# A nanobody against a helix and loop of a Lachnospiraceae regulatory protein

A phenylalanine, set in a loop just after a lysine and a proline, was the landmark of this site on a Lachnospiraceae transcriptional regulatory protein. Beside it ran a helix bearing both hydrophobic and charged side chains.

Target sequence: MYKAIIVDDNAPVAEINREYLMKCGEFEVTAMFKDGFEAMEYLKNNSVDLAILDVYMPKMDGMQMLHKLRALHNPVSVIMITAANDLMVIESSLNSGIIDYIIKPFSFERFSSAIEKFKKRAGFMKENKAERLTQTKLDKLLESHIEASENEPLEKGLNKKTLETVYTWLTEHPKDRVTCENLSGQLKLSKVTIRRYMNYLIGEGKVQSTVDYETGGRPSIIYQLK

Starting nanobody: QVQLQESGGGLVQPGGSLRLSCAASGLTFDIYAMGWFRQAPGKEREFVAMILGSGSYTDYADSVKGRFTISRDNGKNTVYLQMDSLKPEDTAVYYCAANNFASDYFRRASGYSSWGQGTQVTVSS

Predicted complex (target, then binder):
Amino acid sequence: MYKAIIVDDNAPVAEINREYLMKCGEFEVTAMFKDGFEAMEYLKNNSVDLAILDVYMPKMDGMQMLHKLRALHNPVSVIMITAANDLMVIESSLNSGIIDYIIKPFSFERFSSAIEKFKKRAGFMKENKAERLTQTKLDKLLESHIEASENEPLEKGLNKKTLETVYTWLTEHPKDRVTCENLSGQLKLSKVTIRRYMNYLIGEGKVQSTVDYETGGRPSIIYQLK
Amino acid sequence: QVQLQESGGGLVQPGGSLRLSCAASGLTFDIYAMGWFRQAPGKEREFVAMILGSGSYTDYADSVKGRFTISRDNGKNTVYLQMDSLKPEDTAVYYCAANNFASDYFRRASGYSSWGQGTQVTVSS
């Protein structure tokens, strides 16, 4: 059971944040505050795992609170939920090591996504307490910040089944150096189609290309699984 | 798709009472904030009351505070507006509204994404 606080001077939004957090499960909301000053006083004597923090508040705003927390080395994780959409505020928040930044208005689904980021980080720290980290475990943690992008649909104009066909062929021939002409014949796809999927796979870091000037005349592009 | 249907409007004498209902479908009702708005002829649609998904928080326009009560039954996907001590000024079309976004604007019509067709309330002798 994680302990959380909510800091937002807009009462209905603070209540929605509480309700959404309780619906996500595994949390106890231990206090709610309307300004950063009272929240900071609470945190001096109370251990909290997560703070949900608005920017625009009286007395001490959310950015002042966040910066003070980091200066004091308080380990509380922070999710910003705010109407503030200024690039400078967002950049400063990200540089201060927040879990996520949600711009009002927001849905339960977006809120839940931020909570899952927190749970993954907290779960990783618990599972690896007292253990030396491997590069593989660390990479798994850092990849959690890009999971939403991995679930995005393929670039417009690409087919998932065709991509799987091309990539599977490459993984079955990992040492082969191939041209679009070679793959076109092997996979019964046009050279234009093959080039599109190869460019996609190069952008994903899965395929590399070189130019072969020894074909006599126009240079050819050689692809290989990376 | 969210669908909202108001009922319970009608003609009532000054000082009387009326209970409006709004049945909701096509949504996860317990996470939706619900609101009531009203529009008198020739006037802008105005905020009346709102209630959060759990029922833990309510808010009212000053003009109806103490006379109107918003409530919800999440088991029936229904929000209610109990209107007591009705005045001729309360005459309007009453609209149910729903919002699945958390925003700072629950008192504004723009803070709600789904609307019912409205029910007429008339307060006259």

All structures here were modeled, so every effect on binding is a prediction rather than a measurement. Numbering runs sequentially along each chain, without an antibody scheme. A script chose the nanobody substitutions, and each design was built on and compared with the reference, the best design up to that point.

## The CDRs across the helix and loop

The first design combined F101I and F106L in CDR3. Binder Phe101 had rested on target Phe106 and Ser107, and the binder's own Phe106 on target Pro12 and Ile16. Predicted affinity was essentially unchanged, and the starting nanobody remained the reference. Ile101 settled against target Pro105 and Phe106, Leu106 only grazed the helix, and binder Ser103 lost its packing on Pro105. Neither ring seemed indispensable.

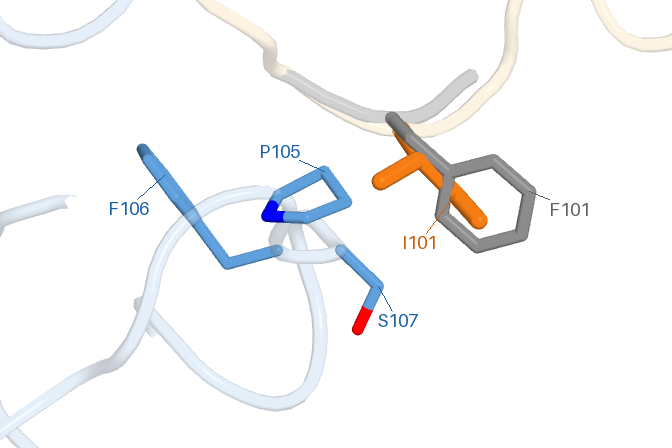
F101I beside target Pro105, Phe106 and Ser107, with the old side chain gray, the new one orange and target residues blue. Each close-up shows one of several predicted models, with close polar atoms joined by dashes; some don't hold up in repeat predictions, and the text doesn't count them.

D30G, Y57E and D104F touched all three CDRs. Asp30 had formed a salt bridge with target Lys23, Tyr57 had covered target Ala11, Pro12 and Glu15, and Asp104 had engaged target Asn10 and Lys104. Predicted affinity fell sharply, and no reliable pose emerged. Removing the salt bridges while bringing an acid near Glu15 could explain this, though the effects were inseparable.

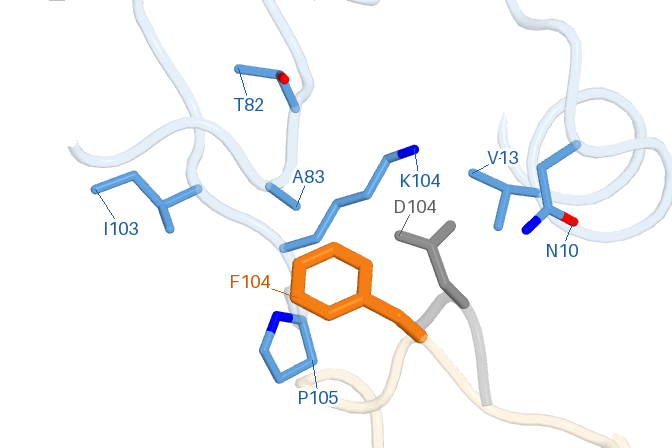
D104F overlaid on the reference pose, near target Asn10, Ala83 and Lys104.

In CDR2, L52G and S54N replaced a leucine lying across target Pro12, Glu15, Ile16 and Glu19, and a serine hydrogen-bonded to Glu19. The design badly underperformed in silico and could not be placed with confidence. Glycine probably left the hydrophobic part of the helix uncovered, while the asparagine's contribution was unknown.

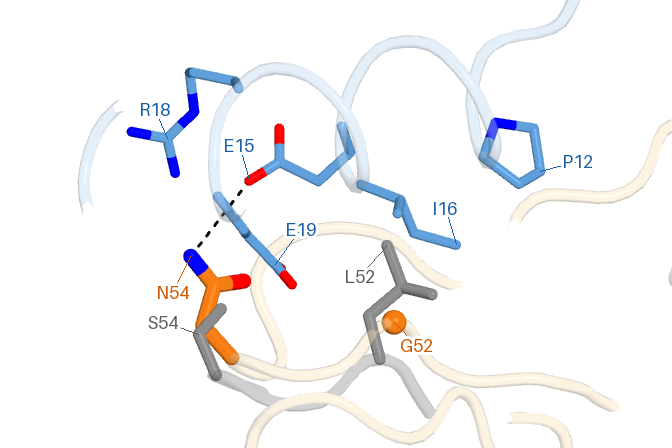
S54N and L52G beside target Pro12, Glu15, Ile16 and Glu19.

Next came A102F with D104N. Ala102 had packed on target Ile16 and Phe106, sharing a backbone-to-backbone hydrogen bond with the latter, and Asp104 had paired with target Lys104. The calculation strongly disfavored the pair, leaving the binding geometry uncertain. Asparagine keeps aspartate's shape without its charge, so the missing salt bridge was a plausible cause; the ring could not be judged separately.

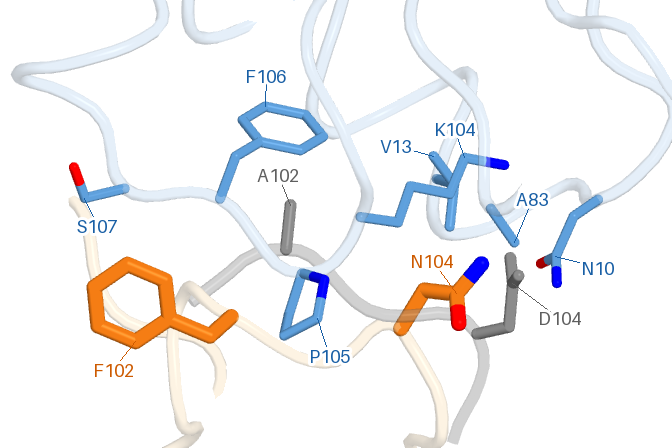
A102F and D104N overlaid on the reference pose, near target Asn10, Lys104 and Phe106.

L52Y and F101M exchanged the leucine on the target helix and the ring on target Phe106 and Ser107. This design came out behind in the prediction, without a dependable pose. Tyrosine may have been too bulky for the leucine's place, although methionine was not tested alone.

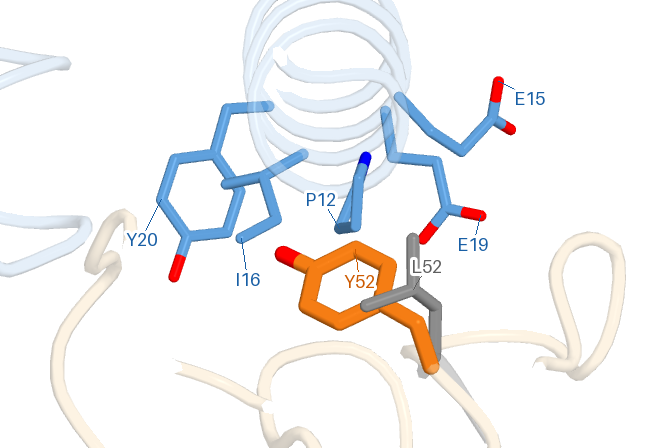
L52Y against target Pro12, Glu15, Ile16 and Glu19.

## CDR2 and the acidic face of the helix

D30S and S54D altered the partners of target Lys23 and Glu19, respectively. A steep fall in predicted affinity followed, and the model found no convincing placement. Serine could not preserve the salt bridge, and Asp54 would have faced another carboxylate, so both substitutions probably worked against the target's charges.

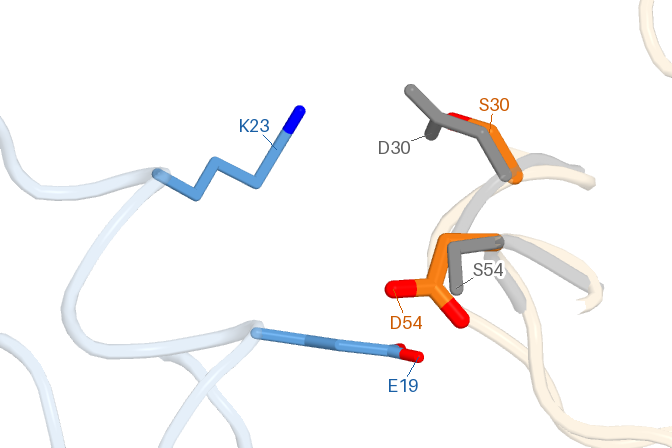
S54D and D30S overlaid on the reference pose, with target Glu19 and Lys23.

L52I reshaped the leucine on the helix, while N100D charged a residue that had only brushed target Tyr20. The pair outperformed the reference in silico and replaced it. The pose shifted: Ile52 kept target Glu15, Ile16 and Glu19 but left Pro12, Asp100 grazed target Ser107, and binder Ser54 gained a backbone hydrogen bond to Glu19. The reseating may have mattered more than either side chain.

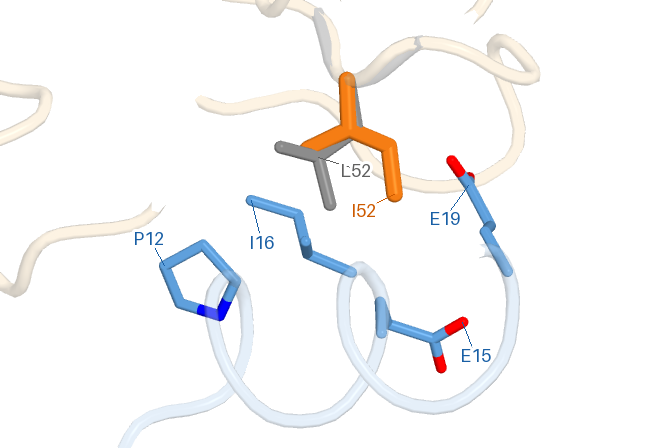
L52I near target Pro12, Glu15, Ile16 and Glu19, with the old binder overlaid on the new pose.

D100E lengthened that acid near target Ser107, and A102G removed the methyl group resting on target Phe106. The result came out far behind in the prediction, with no trustworthy pose. Glycine may have both sacrificed packing and loosened the backbone that bonded to Phe106, though the glutamate could also have contributed.

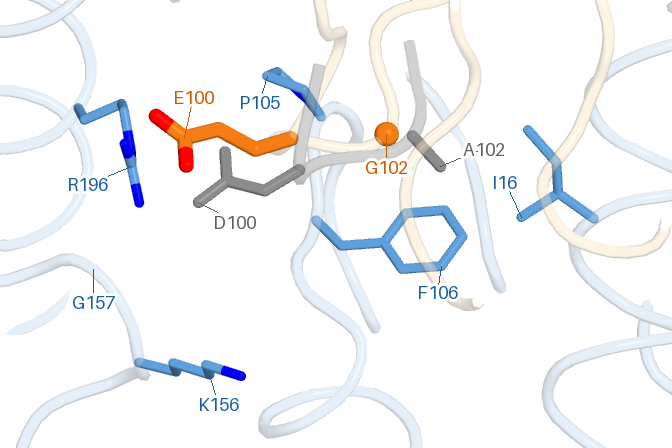
A102G and D100E overlaid on the reference pose, with target Ile16, Pro105 and Phe106 among the residues drawn.

Y57R and S103G replaced the ring over target Ala11, Pro12 and Glu15 and a serine in slight contact with target Val13 and Pro105. Predicted affinity dropped heavily, and the complex was poorly defined. Arginine might have complemented Glu15, but perhaps could not replace a flat ring against proline. Glycine may also have made CDR3 too flexible.

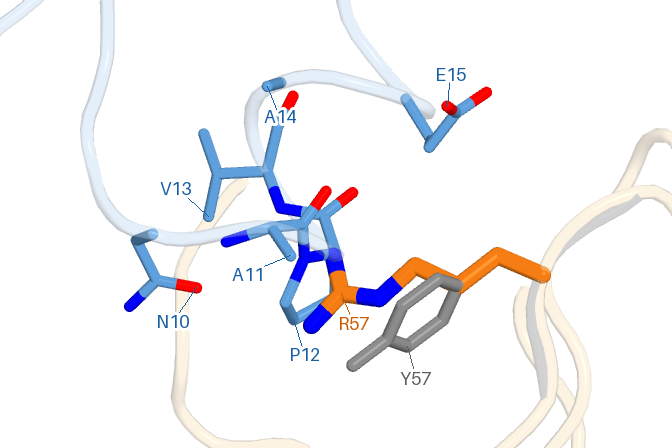
Y57R overlaid on the reference pose, near target Ala11, Pro12 and Glu15.

S54H came alone, at the serine that packed on target Glu19 and made side-chain and backbone hydrogen bonds to it. The calculation favored it, making this the reference. His54 kept the packing and backbone bond but lost the side-chain bond. Elsewhere, binder Ile31 gained packing and a backbone hydrogen bond with target Tyr20, and Ser56 bonded to target Glu15. The benefit seemed to come from a better fit along the helix.

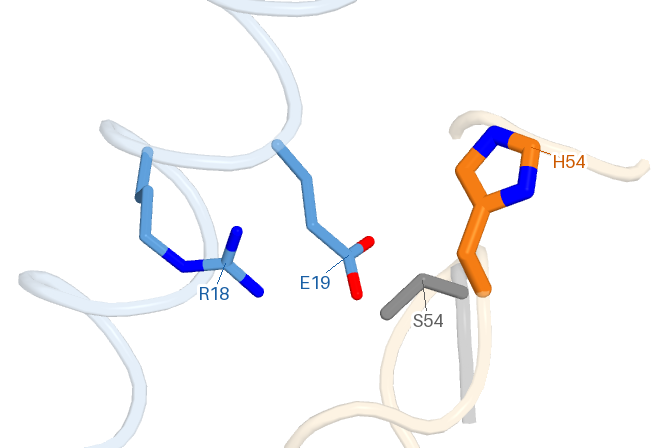
S54H beside target Arg18 and Glu19.

S56A was paired with A102Y. Ser56 had hydrogen-bonded to target Glu15, Arg18 and Glu19, while Ala102 had packed on target Ile16 and Phe106. The design underperformed by a wide margin in silico, and its pose was unresolved. Losing the serine hydroxyl was a likely cost, and tyrosine may have pushed its own hydroxyl into hydrophobic surroundings.

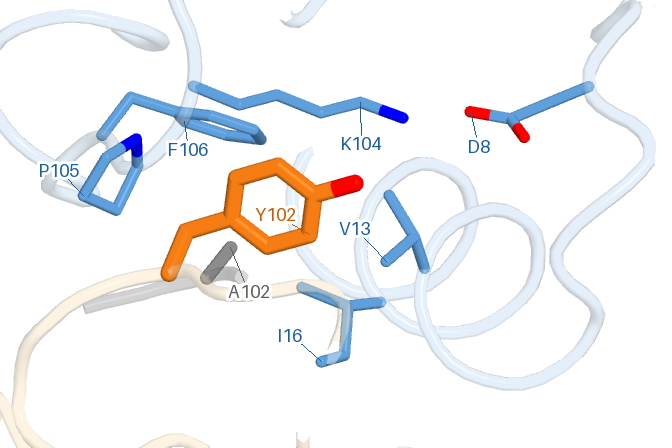
A102Y overlaid on the reference pose, near target Ile16, Pro105 and Phe106.

I52L, S56K and S103G changed the isoleucine on target Glu15, Ile16 and Glu19, the same hydrogen-bonding serine, and the serine skimming target Val13 and Pro105. They were heavily disfavored by the calculation, which gave no credible pose. Leucine had been accommodated before, so suspicion fell on the glycine or on a lysine too long for the site and close to target Arg18.

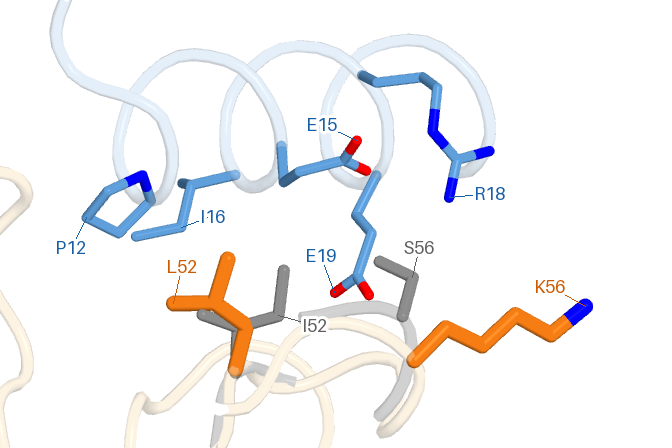
I52L and S56K overlaid on the reference pose, with target Glu15, Ile16, Arg18 and Glu19.

## The contacts around target Tyr20 and Phe106

I31L and F101M acted on neighboring patches: Ile31 had touched target Tyr20, Lys23 and Phe108, and Phe101 had covered target Pro105, Phe106 and Ser107. Predicted affinity rose, and both were carried into the reference. Leu31 kept Lys23 and Phe108 but lost Tyr20, while Met101 retained the ring's partners. These contacts did not explain the gain, but the result suggested that tyrosine had been the liability in the earlier L52Y and F101M design.

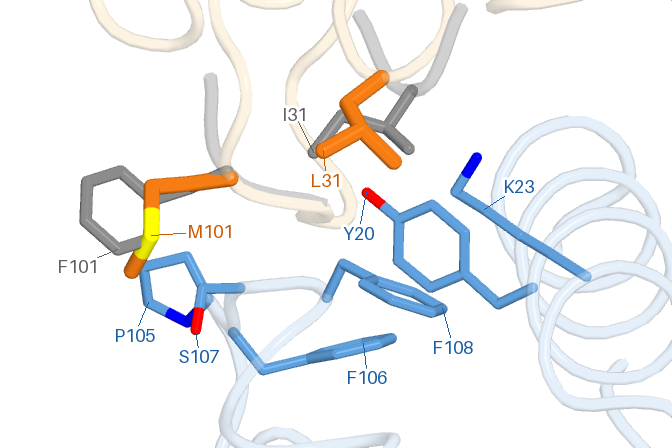
F101M and I31L among target Tyr20, Lys23, Pro105, Phe106 and Phe108.

M101L and D104Y followed. Met101 had lain along the target loop, and Asp104 had bonded to target Asn10 and Lys104 while sitting near the like-charged target Asp8. The design finished well behind in the prediction and lacked a secure pose. Since position 101 had accepted several hydrophobic residues, losing the aspartate was the likelier cause, outweighing any relief from Asp8.

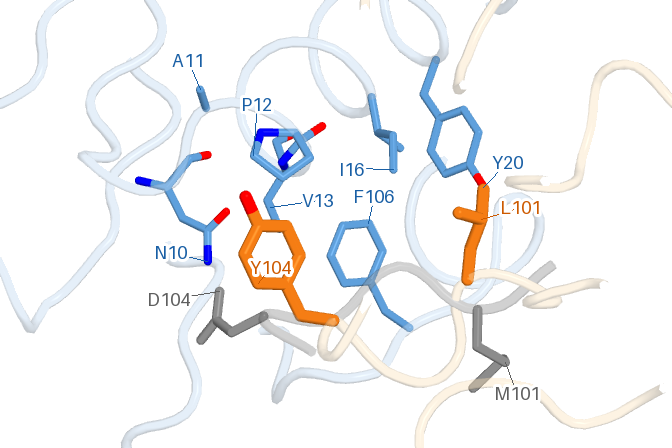
D104Y and M101L overlaid on the reference pose, near target Asn10, Tyr20 and Phe106.

I52L returned with S103E, changing residues that had packed on the target helix and on target Pro105, respectively. Predicted affinity fell a long way, with no well-supported placement. Given leucine's earlier fit, the more probable trouble was a long, charged glutamate against the nonpolar proline.

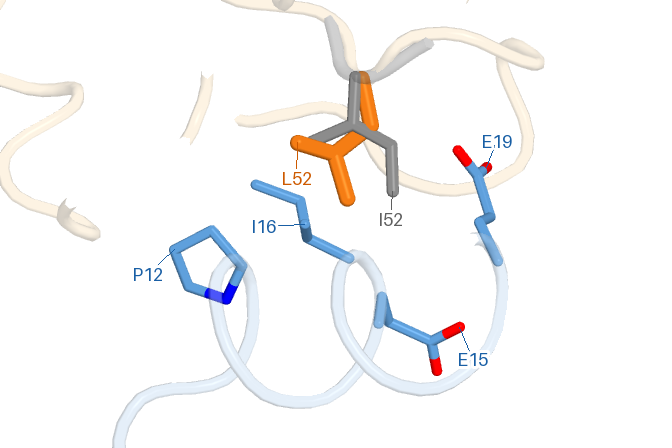
I52L overlaid on the reference pose, beside target Pro12, Glu15, Ile16 and Glu19.

G53N, Y57H and D104Q replaced a glycine grazing target Glu19, the ring over target Pro12, and the aspartate engaging target Asn10 and Lys104. In silico, the combination underperformed severely and its orientation was uncertain. Glutamine again removed the salt bridge, but a smaller ring at 57 or a constrained backbone at 53 could have shared the blame.

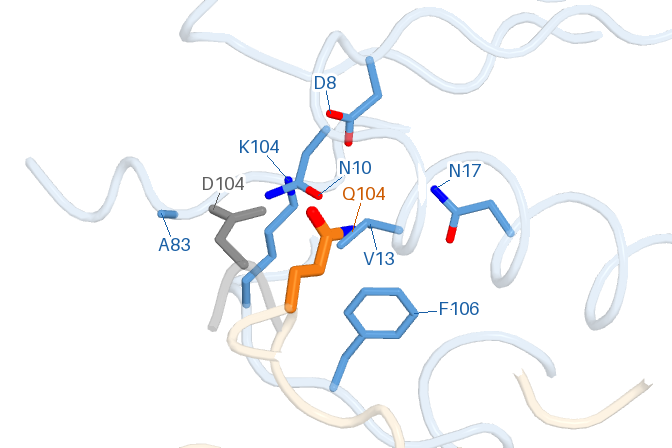
D104Q overlaid on the reference pose, near target Asp8, Asn10 and Lys104.

I52L, D100N and A102F were made together. Ile52 had packed on target Glu15, Ile16 and Glu19, Asp100 had skimmed target Tyr20 and residues 106–108, and Ala102 had contacted target Ile16 and Phe106. The design came out ahead in the prediction and became the reference.

Phe102 kept the alanine's contacts, including the backbone bond, and reached Tyr20. Leu52 traded Glu19 for Pro12, and Asn100 stayed peripheral. Binder Leu31 regained Tyr20 and Ser56 packed on Glu15, while His54 lost its backbone bond and Asp104 its side-chain bond to target Asn10. The ring plausibly filled space between helix and loop, though it was not isolated. Its earlier poor showing may have reflected D104N or the different background.

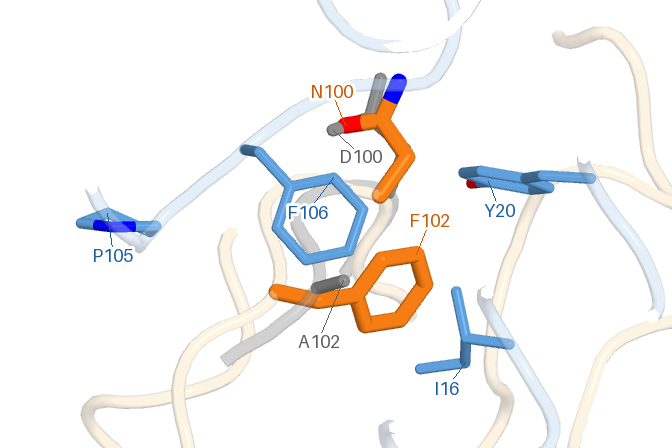
A102F and D100N beside target Ile16, Tyr20, Pro105 and Phe106.

## The interface as a whole

That design was the best overall, with a confidently modeled interface and predicted affinity far above the start. Positions 52 and 100 had reverted, leaving I31L, S54H, F101M and A102F as the net substitutions.

Final nanobody: QVQLQESGGGLVQPGGSLRLSCAASGLTFDLYAMGWFRQAPGKEREFVAMILGHGSYTDYADSVKGRFTISRDNGKNTVYLQMDSLKPEDTAVYYCAANNMFSDYFRRASGYSSWGQGTQVTVSS

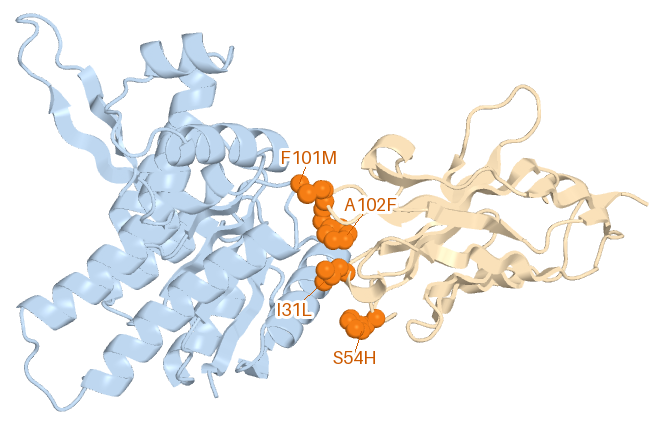
The final complex, with the target pale blue, the binder pale orange and side chains differing from the start as orange spheres.

The predictions favored hydrophobic coverage of the target's helix and loop. That meant leucine or isoleucine at binder position 52 over Ile16, tyrosine at 57 over Pro12, leucine at 31 against Tyr20 and Phe108, and methionine at 101 along the loop. Phenylalanine at 102 spanned Ile16, Tyr20 and Phe106 while keeping the backbone bond, and the binder's Phe106 covered Pro12, Val13 and Ile16.

Around that core, the calculation favored aspartates at binder positions 30 and 104 for target Lys23 and Lys104, serine at 56 for the helix glutamates, and histidine at 54 against Glu19, the only substitution tested alone. Designs were disfavored when they removed either aspartate, replaced Ser56, Tyr57 or Ser103, put an acid at 54, or put glycine or tyrosine at 52 or 102. Because those substitutions all came in combinations, each remained a provisional warning.